The target was an ACT domain-containing protein from Candidatus Thermoplasmatota.

Target sequence: METYIDVFLNVDGEKASIIFNKLSEMGLKYHIGKYDFIFDWKRIVSIKEELTFIDKIQEKLKGTGVILKFTTIR

Starting antibody Fv, with each chain numbered sequentially: VH: EVQLVESGGGLVQPGGSLRLSCAASGFTIRGTYIHWVRQAPGKGLEWVAYILVPFEVVSYADSVKGRFTISADTSKNTAYLQMNSLRAEDTAVYYCARQPLTTPDNRLYWGQGTLVTVSS VL: DIQMTQSPSSLSASVGDRVTITCRASQSINNDLAWYQQKPGKAPKLLIYSATSLESGVPSRFSGSRSGTDFTLTISSLQPEDFATYYCQQLYTSPSTFGQGTKVEIK

Computed backbone of the complex, before any changes:
Amino acid sequence: METYIDVFLNVDGEKASIIFNKLSEMGLKYHIGKYDFIFDWKRIVSIKEELTFIDKIQEKLKGTGVILKFTTIR
Amino acid sequence: EVQLVESGGGLVQPGGSLRLSCAASGFTIRGTYIHWVRQAPGKGLEWVAYILVPFEVVSYADSVKGRFTISADTSKNTAYLQMNSLRAEDTAVYYCARQPLTTPDNRLYWGQGTLVTVSS
Amino acid sequence: DIQMTQSPSSLSASVGDRVTITCRASQSINNDLAWYQQKPGKAPKLLIYSATSLESGVPSRFSGSRSGTDFTLTISSLQPEDFATYYCQQLYTSPSTFGQGTKVEIK
Repeated sequence: METYIDVFLNVDGEKASIIFNKLSEMGLKYHIGKYDFIFDWKRIVSIKEELTFIDKIQEKLKGTGVILKFTTIR
Repeated sequence: EVQLVESGGGLVQPGGSLRLSCAASGFTIRGTYIHWVRQAPGKGLEWVAYILVPFEVVSYADSVKGRFTISADTSKNTAYLQMNSLRAEDTAVYYCARQPLTTPDNRLYWGQGTLVTVSS
Repeated sequence: DIQMTQSPSSLSASVGDRVTITCRASQSINNDLAWYQQKPGKAPKLLIYSATSLESGVPSRFSGSRSGTDFTLTISSLQPEDFATYYCQQLYTSPSTFGQGTKVEIK
């Protein structure tokens, strides 16, 4: 089960390099292609587990002005 | 050398509490699942809980849900199991184990365990 | 929950025997199955991961196979150090479940 992340930058927000570094520090792998980051859960997880993951990413990026799109494929 | 060392086990009365520690060395717990698995004397292995570090995504076995809390402190490279409202059936050797996320496959690497005895 | 049904619960064998232990999953777990060896007073030791892959440092007399939801651990020629209890584990979903174990004893 994998979760894909697209990063939508705000020109008045935090720098792209800082946002991408923060996501990489959490263990997210940068991906050149259709999505910006990929996370492999290595298992089937619940919606609650997925929402907890998203909440922690939002906490890490608080105040940056970035918008994220999450896509989960089973 | 990659190691997990459990500590905090001991004798406790029913209804009591204990906190187990799982100290990691030779790798960072960031970007891993850390599991707790227990084994009652003369019995098989029972999965207890995991935490996905650093996202604090947790899962518990039904037998411990509401009584046990798994956590991690990345600055100390240590995971914890807070055990409350202990019962006699919680008596076991408690192992921590790591599940790396860096390989395409799933496997666990184990510590040596700590004994918890719940007895009047 | 996914149940892992392990058989036999115990067996007696002689050095040099071929030993076969099976686990059946109650539903598909793909290849997310591991085999462990445990000796008295010791932590489980990984033998096989991803159903068929041999862990580094594990003797080649150990092998794993899969047919659908049926998984097999084979010891081709039992050695004195192989008398232990063996467990399978599924890592596909929570709760992560173990087989009941197979105790391999000297005949």

All structures and outcomes described here came from computational prediction, and none was checked by experiment.

## Step 1: Heavy-chain F55Y

The first mutation, F55Y, fell in CDR-H2, where heavy-chain Phe55 lay against the target's Met26, Leu28, Phe53, Lys56 and Ile57. The variant was a far poorer predicted binder than the starting design, and no reliable pose emerged for it. Tyrosine differs only by a hydroxyl, so this largely hydrophobic pocket probably had no room or no hydrogen-bond partner for a polar tip on the ring.

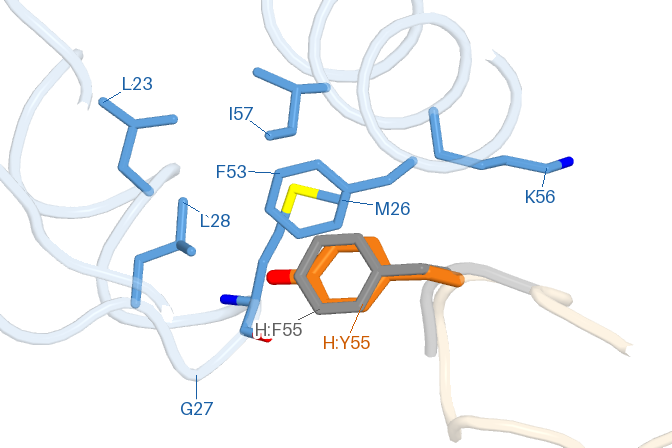
Heavy-chain F55Y laid onto the earlier pose near target Met26, Leu28, Phe53 and Ile57, with the old side chain in gray, the new one in orange and target residues in blue. Dashes in these pictures mark polar contacts in a single prediction; the text goes by what most predictions agree on, which may be fewer bonds.

## Step 2: Heavy-chain F55K

F55K put a flexible, positively charged side chain in place of the same heavy-chain ring, which sat among target Met26, Leu28, Phe53, Lys56 and Ile57. Predicted binding was sharply reduced. The complex again could not be modelled with confidence. Burying a charge among nonpolar groups is costly, and the target's own Lys56 may have added repulsion.

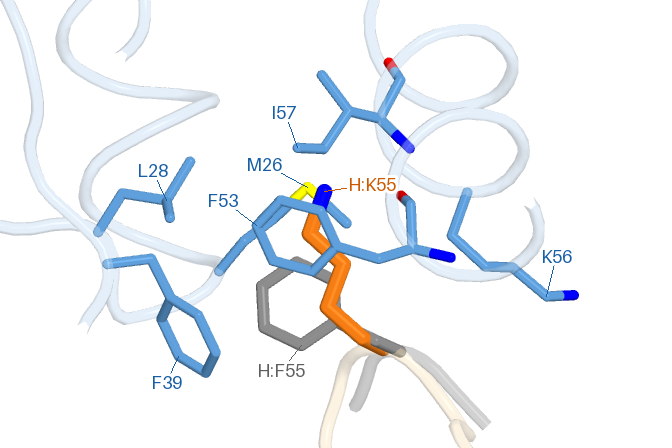
Heavy-chain F55K laid onto the earlier pose, with target Met26, Leu28, Phe39, Phe53, Lys56 and Ile57.

## Step 3: Heavy-chain P54A

The neighboring CDR-H2 residue, heavy-chain Pro54, rested on target Met26 and was changed by P54A. This was predicted to be advantageous, and the variant became the best design so far. Ala54 only grazed target Met26 and Lys56, but heavy-chain Phe55 now also reached target Phe39. Removing the proline's backbone constraint may have let the loop seat that phenylalanine more fully, outweighing the lighter contact at position 54.

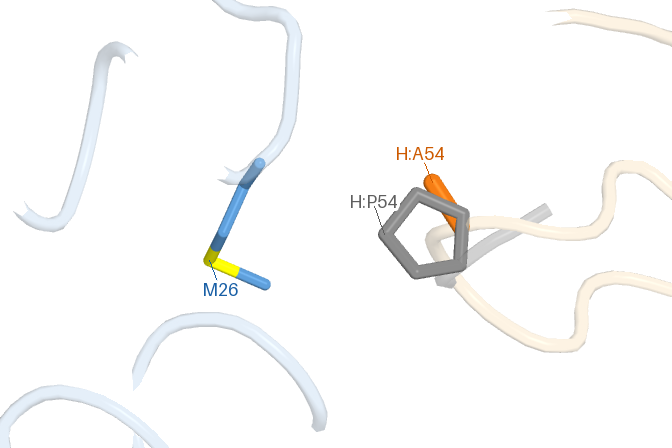
Heavy-chain P54A beside target Met26.

## Step 4: Heavy-chain F55L/P104M

This step combined F55L/P104M in the heavy chain. Phe55 filled the pocket formed by target Met26, Leu28, Phe39, Phe53, Lys56 and Ile57, while Pro104 in CDR-H3 only brushed target Lys42. The pair was predicted to be severely damaging and left no dependable pose to inspect. Leucine is hydrophobic but may have been too short to fill the space left by the ring. Losing the proline could also have unsettled CDR-H3, so neither mutation could be blamed alone.

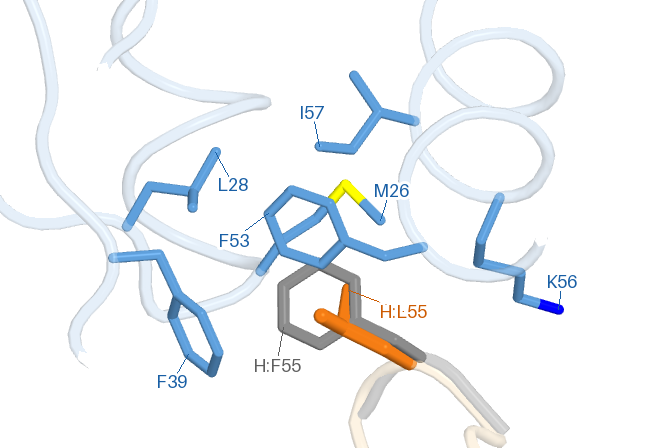
Heavy-chain F55L laid onto the earlier pose, with target Met26, Leu28, Phe39, Phe53, Lys56 and Ile57.

## Step 5: Heavy-chain Q99E

In the best design so far, heavy-chain Gln99 of CDR-H3 made only glancing contact with target Lys42 and Arg43. Q99E kept its shape and added a negative charge. Predicted binding was improved, and the mutation was carried forward with P54A.

Glu99 formed a salt bridge with target Arg43, and the backbones of heavy-chain Pro100 and Asp105 gained hydrogen bonds to target Lys42. An acid plausibly suited this basic target loop, and may have helped draw the rest of CDR-H3 against it.

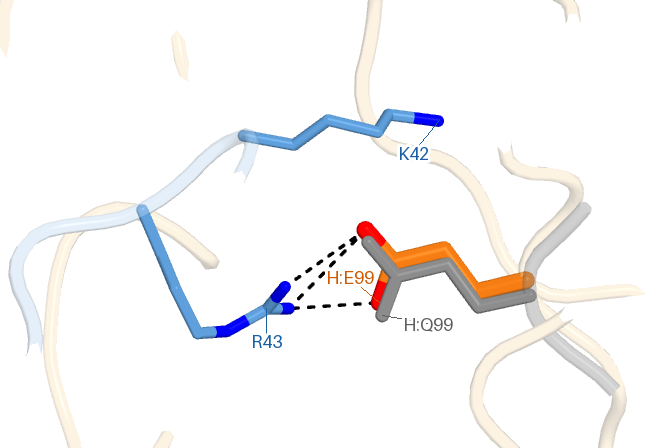
Heavy-chain Q99E with target Lys42 and Arg43.

## Step 6: Heavy-chain Y50A and light-chain L91Q

Heavy-chain Y50A was paired with light-chain L91Q. Tyr50, in CDR-H2, leaned on target Arg43 and hydrogen-bonded to target Glu49, whereas Leu91, in CDR-L3, was only at the fringe of target Lys42 and Arg43. Together the mutations were predicted to be tolerated, with no real gain, and were not kept.

Ala50 had no lasting contact with the target, and Gln91 remained as peripheral as the leucine. Meanwhile heavy-chain Glu99 settled against target Lys42, and heavy-chain Asn106 hydrogen-bonded to target Arg43. These contacts may have made up for the missing tyrosine.

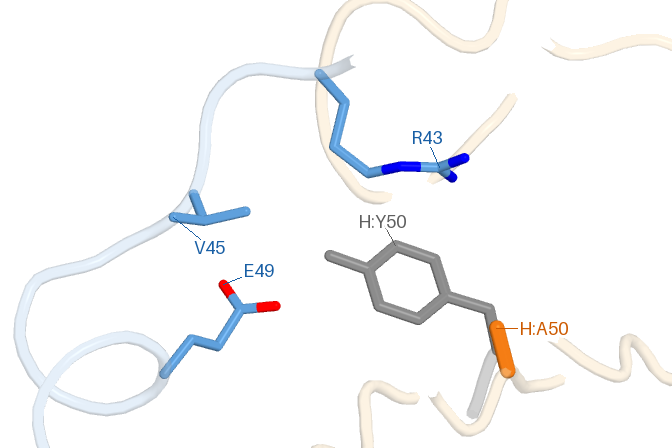
Heavy-chain Y50A with target Arg43, Val45 and Glu49.

## Step 7: Heavy-chain Y33R/P100D

Y33R/P100D introduced opposite charges into CDR-H1 and CDR-H3. Heavy-chain Tyr33 hydrogen-bonded to the backbone of target Trp41 and lay against target Arg43, and the backbone of heavy-chain Pro100 hydrogen-bonded to target Lys42. Predicted binding was essentially unchanged, so the best design so far stood.

Both new residues preserved those interactions, although Arg33 brought a like charge close to target Arg43. Light-chain Thr93 gained a hydrogen bond to the backbone of target Ile44. In the heavy chain, Glu99 lost its salt bridge, Val57 came away from target Trp41, and Asn106 no longer rested on target Lys42. The contacts did not readily explain why these losses cost so little.

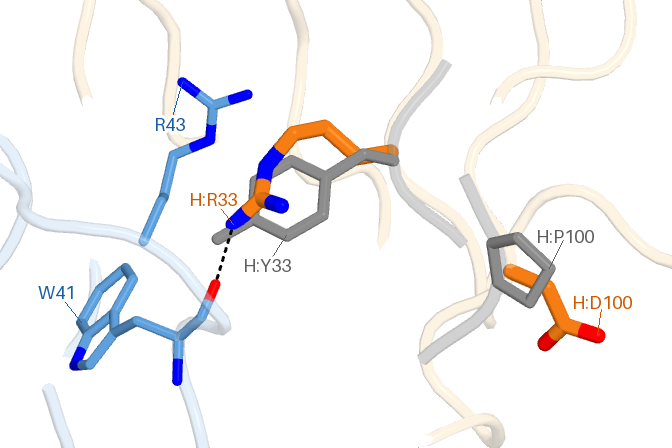
Heavy-chain Y33R/P100D with target Trp41 and Arg43.

## Step 8: Heavy-chain D105E/N106E

D105E/N106E placed adjacent glutamates in CDR-H3. Heavy-chain Asp105 had used its backbone to hydrogen-bond to target Lys42, and heavy-chain Asn106 both lay against that lysine and bonded to its backbone. The pair was predicted to be harmless but brought no benefit, and it was left behind.

Glu105 made no consistent contact, while Glu106 still touched target Lys42 without the hydrogen bond. Neither formed a salt bridge, which suggested that merely adding acid near the basic loop was not enough.

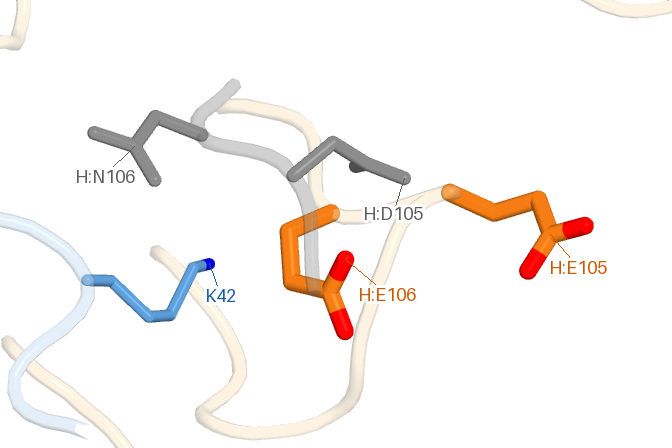
Heavy-chain D105E/N106E near target Lys42, with the old binder laid onto the new pose.

## Step 9: Heavy-chain S59V

Heavy-chain Ser59 in CDR-H2 just reached target Glu49, and S59V made it bulkier and nonpolar. The variant was neither a better nor a poorer predicted binder, and serine stayed. Val59 did make firmer contact with target Glu49, but a small hydrophobic group against a charged side chain probably had little to contribute.

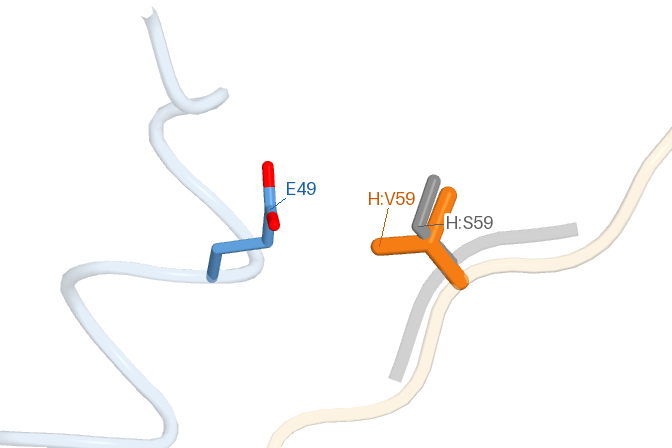
Heavy-chain S59V beside target Glu49.

## Step 10: Heavy-chain T102D/D105P

T102D/D105P moved a negative charge along CDR-H3 and added a proline. Heavy-chain Thr102 had no persistent target contact, and the backbone of heavy-chain Asp105 hydrogen-bonded to target Lys42. The result was a better predicted binder, and both mutations joined the best design so far.

Asp102 also stayed clear of the target, while Pro105 sat against target Lys42. The hydrogen bonds from heavy-chain Pro100 and Asn106 to that lysine disappeared, as did the Asn106 packing, and the backbone of heavy-chain Leu101 bonded to it instead. Heavy-chain Tyr33 gained packing against target Trp41 and a hydrogen bond to target Arg43. A reshaped, perhaps stiffer CDR-H3 may have fitted the target loop better, though the share of each mutation was unknown.

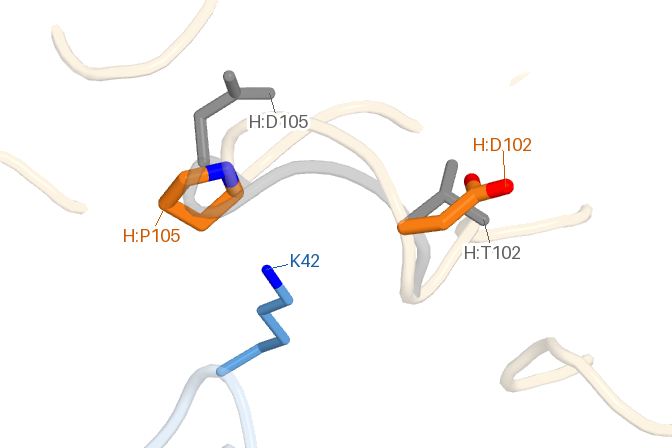
Heavy-chain T102D/D105P near target Lys42.

## Step 11: Heavy-chain V57N and light-chain Y92Q

Heavy-chain V57N and light-chain Y92Q each introduced an amide. Val57, in CDR-H2, nestled among target Trp41, Glu49, Thr52 and Phe53. Tyr92, in CDR-L3, lay against target Ile44 and shared a backbone-to-backbone hydrogen bond with it. The combination was predicted to be harmful and was dropped.

Asn57 added a hydrogen bond to the backbone of target Glu49 and lost touch with target Phe53, while Gln92 kept both interactions with target Ile44. Trading nonpolar contact for a polar group at position 57 was a plausible cause, but the loss of the light-chain ring could also have mattered.

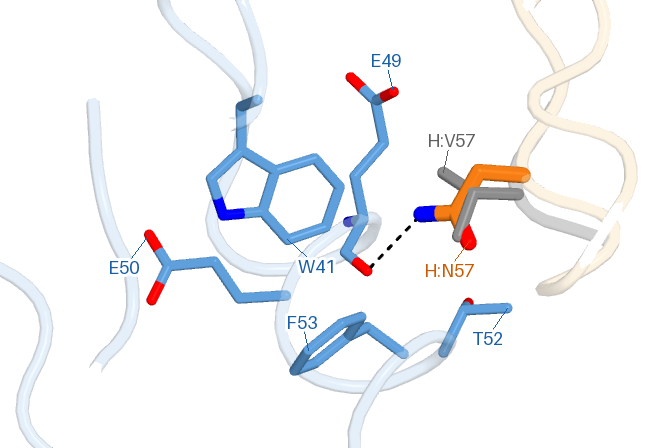
Heavy-chain V57N with target Trp41, Glu49, Thr52 and Phe53.

## Step 12: Heavy-chain F55M

F55M exchanged heavy-chain Phe55 for a flexible nonpolar residue in the pocket of target Met26, Leu28, Phe39, Phe53, Lys56 and Ile57. Predicted binding was reduced, and phenylalanine was retained. Met55 reached the same target residues except Phe39. Its hydrophobicity probably preserved much of the fit, but a thin chain could not offer the broad, rigid face of an aromatic ring.

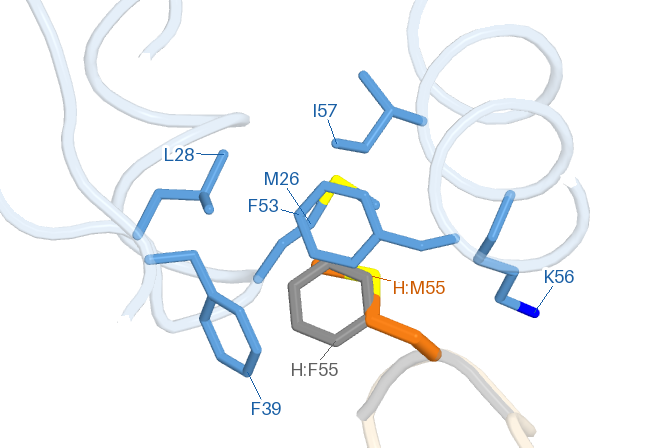
Heavy-chain F55M with target Met26, Leu28, Phe39, Phe53, Lys56 and Ile57.

## Step 13: Light-chain D32N

D32N neutralized light-chain Asp32, a CDR-L1 residue with no stable contact to the target. The mutation was predicted to be tolerated, with no advantage, and was not adopted. Asn32 merely skimmed target Lys42, so the position seemed too peripheral for its charge to matter much.

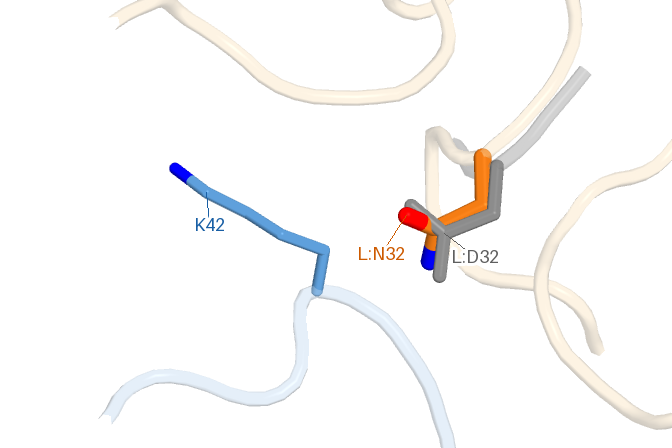
Light-chain D32N near target Lys42.

## Step 14: Heavy-chain F55E

With F55E, an acid replaced the heavy-chain ring that contacted target Met26, Leu28, Phe39, Phe53, Lys56 and Ile57. This was predicted to be very harmful, leaving the best design so far in place.

Glu55 still touched target Met26, Phe53 and Lys56, but no longer Leu28, Phe39 or Ile57, and it made no salt bridge with the lysine. Heavy-chain Ala54 moved into fuller contact with target Met26. The carboxylate most likely left the pocket underfilled while paying to shed its water.

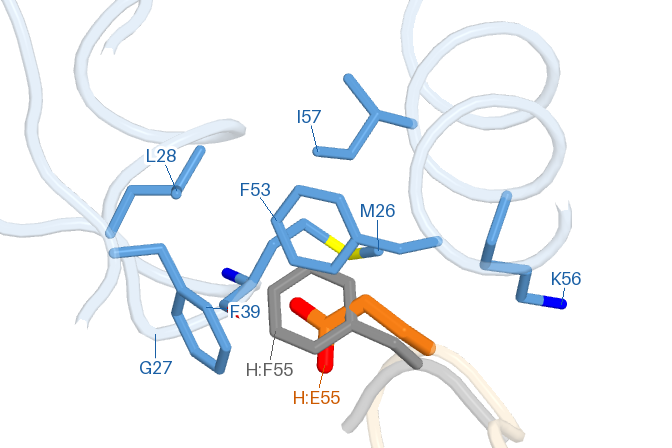
Heavy-chain F55E with target Met26, Leu28, Phe39, Phe53, Lys56 and Ile57.

## Step 15: Heavy-chain L52F

Heavy-chain Leu52 in CDR-H2 was tucked against target Phe39 and Trp41, and L52F enlarged it. The variant was a much poorer predicted binder and was discarded.

Phe52 touched only target Phe39. Heavy-chain Tyr33 also lost its packing against target Trp41, and the backbones of heavy-chain Leu101 and Thr103 lost their hydrogen bonds to target Lys42. The ring was probably too bulky here and pushed the target loop away from the neighboring CDRs.

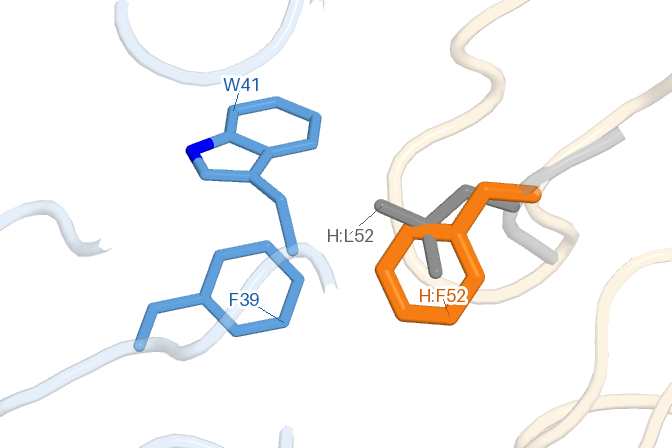
Heavy-chain L52F with target Phe39 and Trp41.

## The resulting design

The best design overall came from step 10 and carried heavy-chain P54A/Q99E/T102D/D105P, with the light chain unaltered. It was a far better predicted binder than the starting design, and its interface was modelled with confidence.

Final sequence: VH: EVQLVESGGGLVQPGGSLRLSCAASGFTIRGTYIHWVRQAPGKGLEWVAYILVAFEVVSYADSVKGRFTISADTSKNTAYLQMNSLRAEDTAVYYCAREPLDTPPNRLYWGQGTLVTVSS VL: DIQMTQSPSSLSASVGDRVTITCRASQSINNDLAWYQQKPGKAPKLLIYSATSLESGVPSRFSGSRSGTDFTLTISSLQPEDFATYYCQQLYTSPSTFGQGTKVEIK

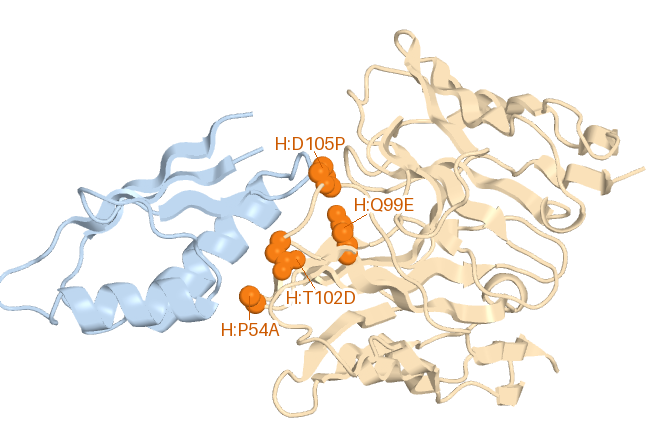
The whole final complex, with the target in pale blue, the binder in pale orange and the side chains that differ from the start as orange spheres.

## What the predictions favored

Against the target's hydrophobic surface, the predictions favored a close nonpolar fit from CDR-H2. Heavy-chain position 55 needed phenylalanine for the pocket around target Met26, Leu28, Phe39, Phe53 and Ile57. Methionine fell short, and tyrosine, lysine and glutamate fared far worse, as did leucine in a double mutant. Alanine was preferred to proline at heavy-chain 54, and leucine to the larger phenylalanine at 52. Valine appeared the safer choice at heavy-chain 57, although it was replaced only alongside another mutation.

Along the target loop from Trp41 to Ile44, the predictions favored well-placed polar contacts. Heavy-chain Glu99 paired with target Arg43, heavy-chain Tyr33 engaged target Trp41 and Arg43, and light-chain Tyr92 held target Ile44. A CDR-H3 carrying Asp102 and Pro105 together offered backbone hydrogen bonds to target Lys42. This side of the interface accepted more variation, but extra acid without a salt-bridge partner did not by itself improve predicted binding, nor did small changes at the rim. The main things to avoid were polarity or charge at heavy-chain 55 and added bulk at heavy-chain 52.